The target is the DNA-binding protein Fis from Shewanella baltica.

Target sequence: MFDQTTNTEVHQLTVGKIETANGTIKPQLLRDAVKRAVTNFFAQLDGQEAQEVYEMVLSEVEAPLLDIIMQHTRGNQTRAANMLGINRGTLRKKLKKYGMN

Starting nanobody, numbered sequentially along the chain: QLQLVETGGGLVKPGGSLRLSCVVSGFTSGIYWMAWVRQAPGKELEWVSTIYVPINVTYYEDSVRGRFTISTDNAKNTLYLQMSSLKPEDTAVYYCARAEGLLFFLIELLGPWGQGTQVTVSS

Predicted complex (target, then binder):
Amino acid sequence: MFDQTTNTEVHQLTVGKIETANGTIKPQLLRDAVKRAVTNFFAQLDGQEAQEVYEMVLSEVEAPLLDIIMQHTRGNQTRAANMLGINRGTLRKKLKKYGMN
Amino acid sequence: QLQLVETGGGLVKPGGSLRLSCVVSGFTSGIYWMAWVRQAPGKELEWVSTIYVPINVTYYEDSVRGRFTISTDNAKNTLYLQMSSLKPEDTAVYYCARAEGLLFFLIELLGPWGQGTQVTVSS
């Protein structure tokens, strides 16, 4: 049986569903989607050097995370910072970085 | 609804310079990739340059690298293309567009399009 990857009291971030080779539909994990996206990015650079990949990938995840958390807390930065597990000063800098202030 | 307006085109001699502008309205949080594309007479759309706005990471098509510079002014919601050392083969209608994620060269996925601005490089 498995298979620690199936419902073991661990909540997993999913990003929709994917059809397997035998036609089964299963959820796609965020961690796998990130791997696929970065793999595709490198495959399509066509000879150009990759630049700032860490910050690009971080921004692609961090910006939508902050957007949703700020919506959930109705703009309350203190509650948002607590929910995110970062201090309010750090949150404010990140919001400014993404134009969400 | 996202709207894009390109300006700054014109007639220039070879070796000249132009700066194109694209004013973005209806912009929502989370639009992070912007691009310039062009269409020369009788040709298909060609990708020119892409910028990842939050950290200003830029990519260029080979024939324009070193001559064109893409940039943004987020306070004015404006995307720029500074063109230098212009050549007759740069003659085209230039469009700005929102790009989708990391796939900056898939032209069929870019859009919506503005009306474009004509650049003509000729003696």

Nothing here was measured; every structure and outcome is a computed prediction.

What happens when the nanobody takes Tyr52Phe in CDR2 and Leu106Ser in CDR3?

Result: Predicted affinity rises, and this mutant becomes the template for further edits. The starting design could not be placed reliably on Fis. Now Phe52, lacking tyrosine's hydroxyl, rests against target Met56 and Glu60, while Ser106 makes no consistent contact. Either edit could be responsible.

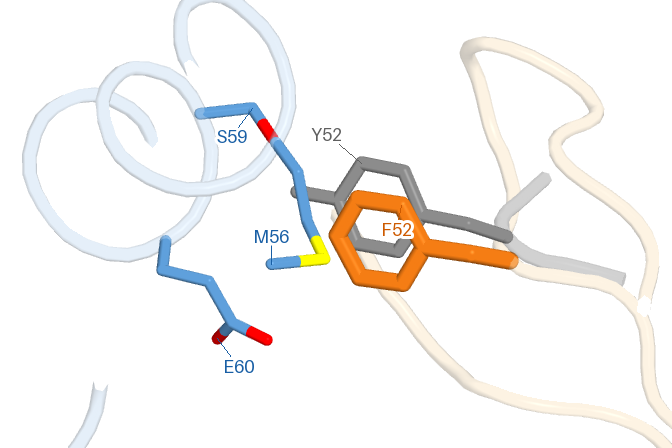
Tyr52Phe beside target Met56, Ser59 and Glu60, with the old side chain gray, the new one orange and target residues blue. In every panel, a dashed line is a polar contact in that particular model; a bond that most other predictions lack is treated as absent in the text.

What does Leu103Ser do in CDR3?

Result: Predicted affinity is essentially unchanged, and the template stays. The leucine had no lasting partner and the serine only grazes target Gln44, suggesting that little depends on this side chain.

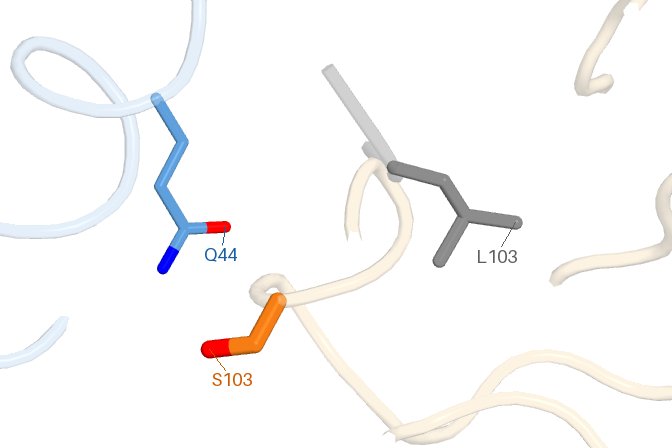
Leu103Ser near target Gln44, with the old binder overlaid on the new pose.

What if Leu103Ser is paired with nearby Phe105Ser?

Result: The pair is computed to be about neutral and is not kept. Phe105 lay against target Gln44, whereas Ser105 hydrogen bonds to it through both backbone and side chain. Gains and losses elsewhere may cancel: binder Val57 reaches target Met56, for example, but binder Gly30 loses its backbone bond to target Tyr98.

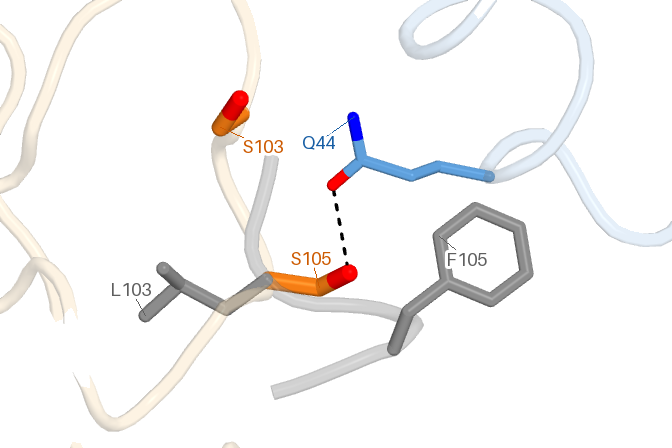
Phe105Ser and Leu103Ser near target Gln44, with the old binder overlaid.

How does Leu103Ser fare alongside Ile55Ser in CDR2?

Result: The modelled interface deteriorates, so the template stands. Ile55 had leaned on target Glu55 and Met56, and the mutant has no dependable placement from which to read a cause.

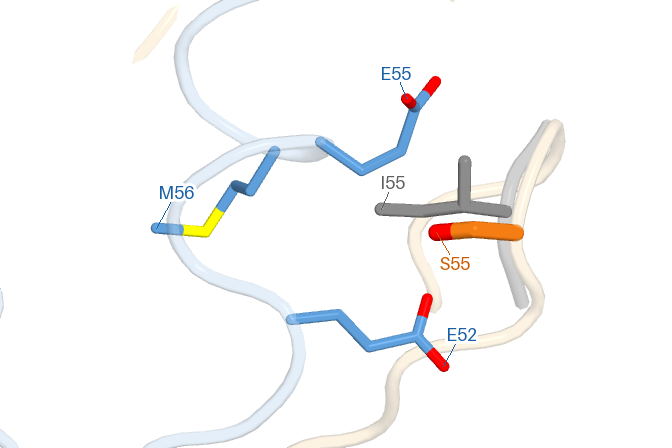
Ile55Ser beside target Glu52, Glu55 and Met56.

And if Ile55Ser comes with Phe105His instead?

Result: The modelled interface improves, and both edits enter the template. Ser55 sits against target Glu52, while His105 retains the packing on target Gln44 and adds a backbone hydrogen bond to it. Binder Tyr59 also gains a bond to the backbone of target Glu49. Polar side chains may suit these polar neighbors, though Ile55Ser has now had opposite outcomes in different company.

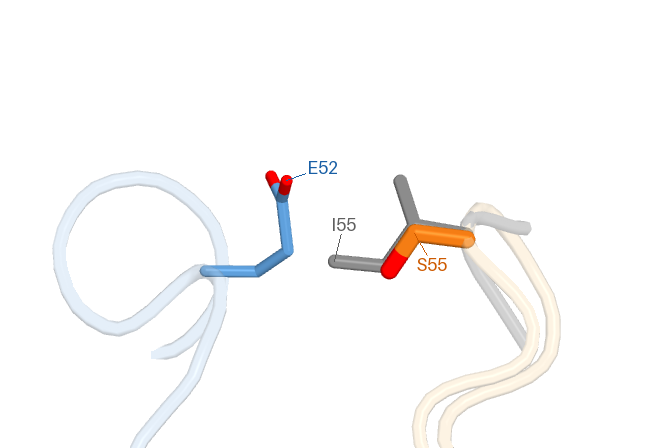
Ile55Ser beside target Glu52, with the old binder overlaid.

What follows from restoring the original CDR2 with Phe52Tyr and Ser55Ile?

Result: Predicted affinity falls, and neither edit is kept. Tyr52 forms hydrogen bonds with target Met56 and Glu60, and Ile55 returns to target Glu55 and Met56. But the nanobody shifts, and its Val57, Tyr59 and Arg65 lose contacts with target Met56, Glu49 and Gln48, respectively. The new bonds apparently fail to repay those losses.

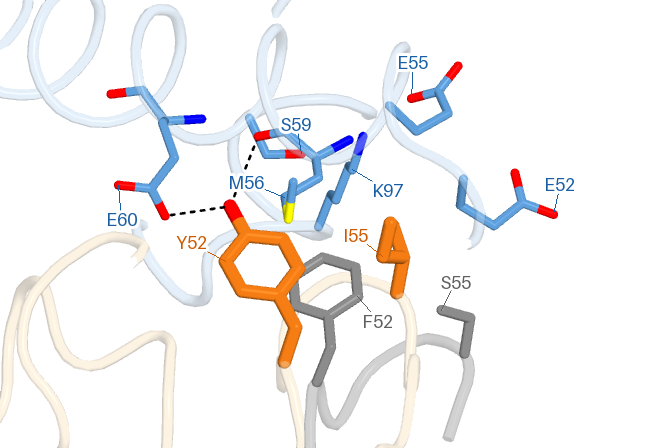
Phe52Tyr and Ser55Ile among target Glu52, Glu55, Met56 and Glu60.

How does CDR2 respond to Phe52Asp with Val57Leu?

Result: The pair is computed to be strongly unfavorable and is dropped. Both original residues touched target Met56, and the mutant no longer settles convincingly. Aspartate would bring negative charge to an acidic patch, a plausible cause, although the larger leucine may contribute.

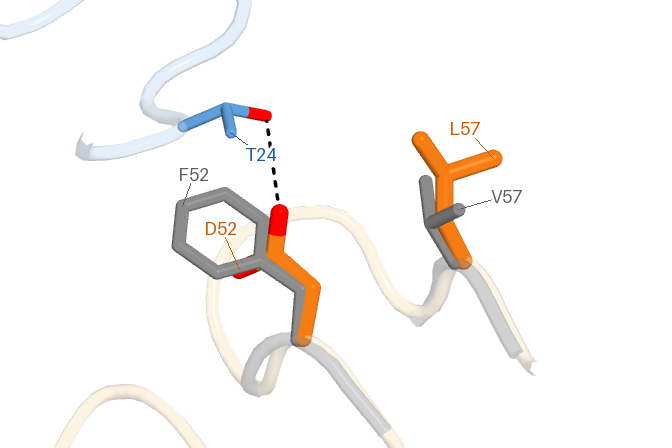
Phe52Asp and Val57Leu with target Thr24, the old binder overlaid.

Does trimming CDR3 with Leu103Ala matter?

Result: Predicted affinity holds level, and the template is unchanged. Leucine brushed target Asn40 and Gln44, and alanine still brushes Gln44. As with serine, shortening this peripheral side chain seems to cost little.

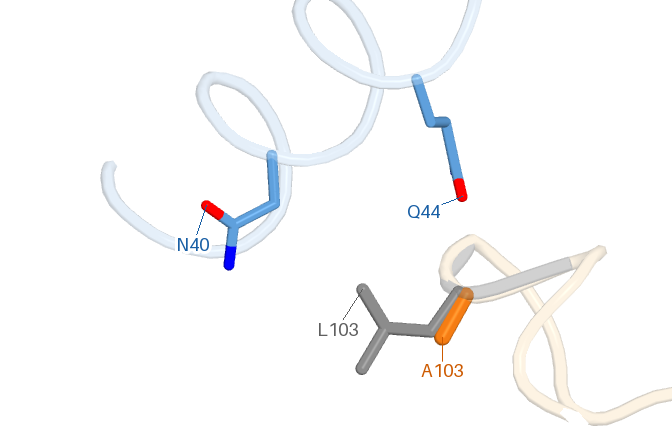
Leu103Ala near target Asn40 and Gln44.

What comes of Gly30Ser in CDR1?

Result: The modelled interface improves slightly, and Ser30 joins the template. Glycine only skimmed target Lys97, Tyr98 and Gly99. Serine nestles against Tyr98, pairs backbone to backbone with it, and hydrogen bonds to the main chain of Tyr98 and Gly99. A small hydroxyl probably suits the backbone groups exposed where this target helix ends.

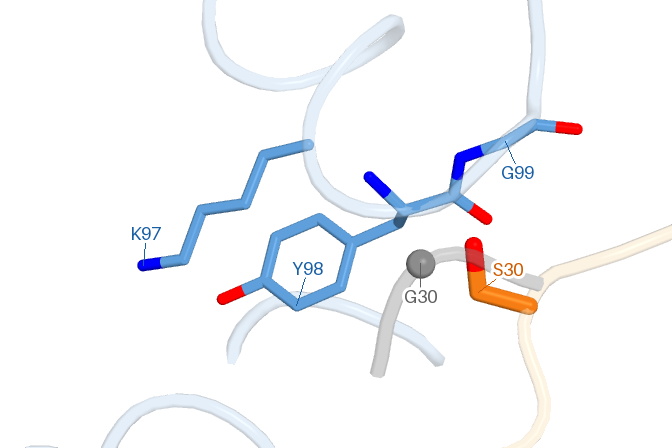
Gly30Ser beside target Lys97, Tyr98 and Gly99.

What about two serines in CDR3, through Leu103Ser and His105Ser?

Result: Predicted affinity rises, making this mutant the template. Ser105 hydrogen bonds to target Gln44 without histidine's bulk, Ser103 loosens the contact with target Asn40, and binder Leu102 gains packing against target Val57. The loop may seat better, but the same serines were neutral on an earlier template, so the benefit appears to depend on context.

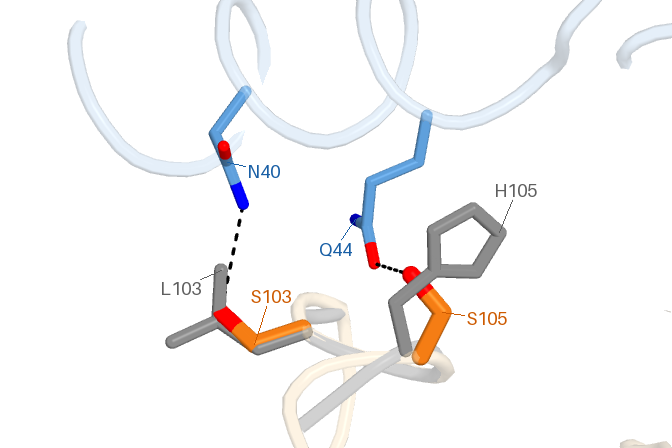
His105Ser and Leu103Ser near target Asn40 and Gln44.

How do the neighboring CDR3 edits Leu102Phe and Phe104Ser play out?

Result: The modelled interface deteriorates sharply, and the mutant is discarded. Leu102 had fitted against target Ala37, Phe41, Met56 and Val57, and Phe104 against target Phe41, Gln44 and Leu45. No trustworthy arrangement remains. Crowding at 102, lost hydrophobic cover at 104, or both could explain it.

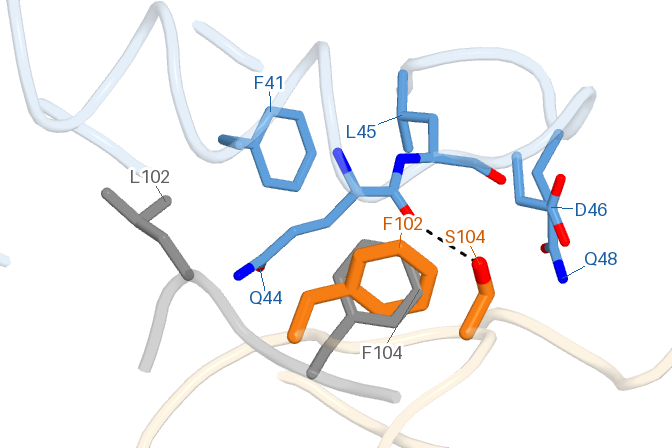
Leu102Phe and Phe104Ser with target Phe41, Gln44 and Leu45, the old binder overlaid.

What is the effect of Ile31Val in CDR1 with Asn56Gly in CDR2?

Result: Predicted affinity falls slightly, so the template remains. Neither original residue had a regular contact, and Gly56 has none either. Val31 now meets target Lys97 and Tyr98, but binder Ser30 trades its hold on Tyr98 for a backbone bond to Lys97, perhaps a poorer arrangement.

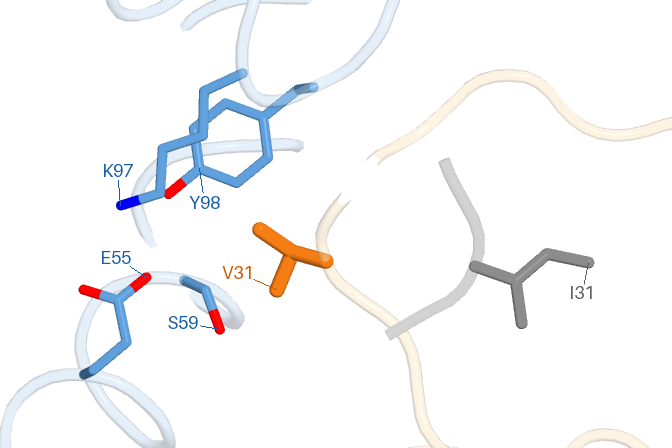
Ile31Val with target Glu55, Ser59, Lys97 and Tyr98, the old binder overlaid.

What if CDR3 takes two tyrosines, Gly101Tyr and Ser105Tyr?

Result: This mutant is computed to be highly unfavorable and is set aside. Gly101 lay just within reach of target Glu60 and Ser105 bonded to target Gln44, but now the nanobody's position is uncertain. Since 105 has accommodated rings before, crowding at 101 is a reasonable but untested guess.

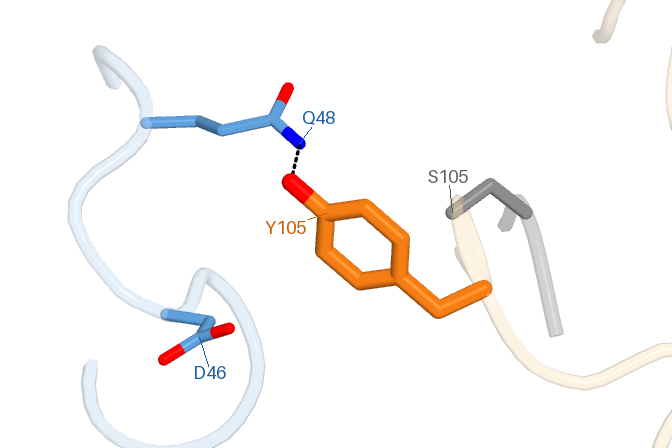
Ser105Tyr with target Asp46 and Gln48, the old binder overlaid.

What does swapping rings in CDR2 with Phe52His do?

Result: Predicted affinity falls steeply, and Phe52 stays. Its ring lay against target Glu55 and Met56, and with histidine no convincing complex emerges. This lone edit suggests that the position needs a nonpolar ring, consistent with the mutants carrying tyrosine or aspartate.

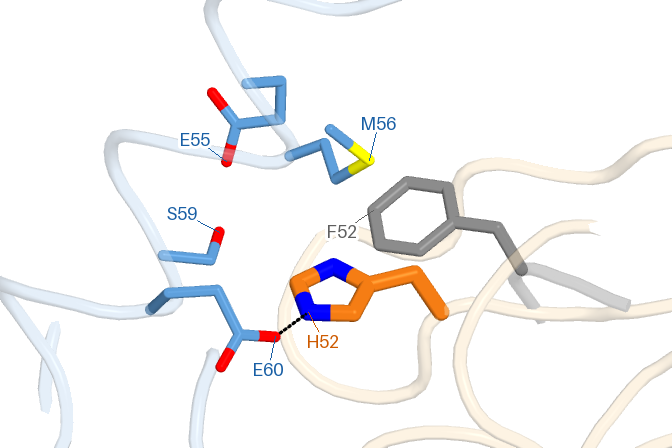
Phe52His beside target Glu55, Met56, Ser59 and Glu60.

Where does Val57Thr in CDR2 lead when combined with Ser105His in CDR3?

Result: The modelled interface deteriorates severely, and neither edit is adopted. Binder Val57 had touched target Gln51, Glu52 and Met56, and Ser105 had bonded to target Gln44; the mutant lacks a reliable fit. Earlier templates carried His105, so suspicion leans toward threonine's hydroxyl beside Met56, though the edits were not separated.

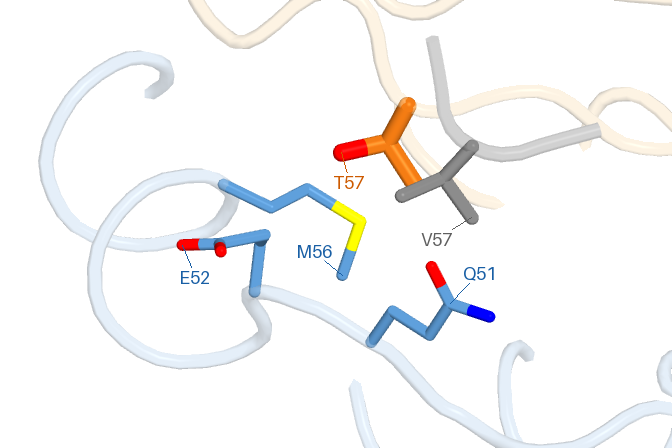
Val57Thr beside target Gln51, Glu52 and Met56.

Does Leu110Met, further along CDR3, change anything?

Result: Predicted affinity hardly moves, and the template keeps its leucine. Neither side chain engages Fis consistently. Binder Leu102 loses its contact with target Ala37, at no evident cost.

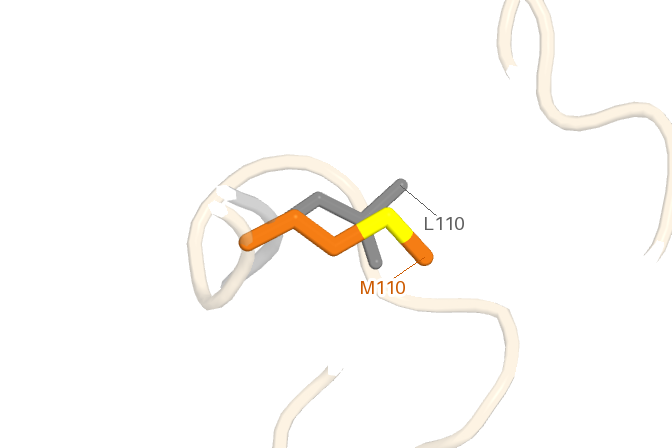
Leu110Met, with no target residue close enough to draw.

The best design overall carries Gly30Ser, Tyr52Phe, Ile55Ser, Leu103Ser, Phe105Ser and Leu106Ser. Its modelled interface is far better than that of the starting nanobody, although confidence in it is only moderate.

Final sequence: QLQLVETGGGLVKPGGSLRLSCVVSGFTSSIYWMAWVRQAPGKELEWVSTIFVPSNVTYYEDSVRGRFTISTDNAKNTLYLQMSSLKPEDTAVYYCARAEGLSFSSIELLGPWGQGTQVTVSS

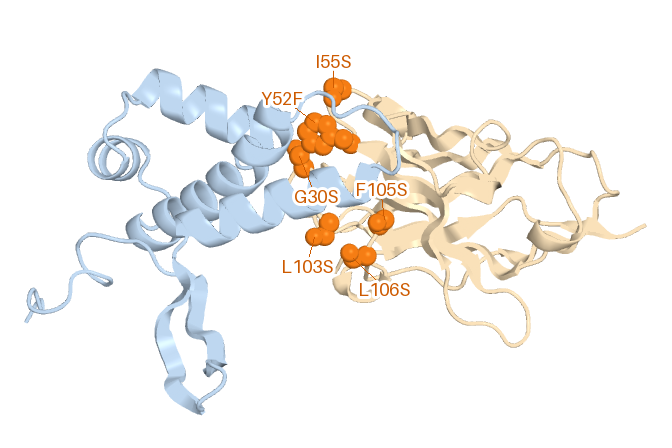
The final complex, with Fis pale blue, the nanobody pale orange and side chains that differ from the start as orange spheres.

For this target, the predictions favor a hydrophobic center with polar contacts around it. Binder Leu102 and Phe104 cover the patch around target Phe41, while binder Trp33, Phe52, Val57 and Leu102 gather around target Met56. The case for phenylalanine at 52 is the clearest; the preference for nonpolar residues at 57, 102 and 104 rests on contacts and paired edits.

Around that center, the predictions favor small hydrogen bonding side chains: Ser30 at the backbone of target Tyr98 and Gly99 and, depending on context, Ser105 at target Gln44 and Ser55 against target Glu52. Binder Tyr59, Tyr60 and Arg65, never edited, hold the target loop from Asp46 to Glu49, with Arg65 forming a salt bridge to Asp46. Binder positions 103 and 110 look tolerant. The changes to avoid, by these predictions, are polar or acidic replacements in the hydrophobic center and, less certainly, extra bulk at binder positions 101 and 102.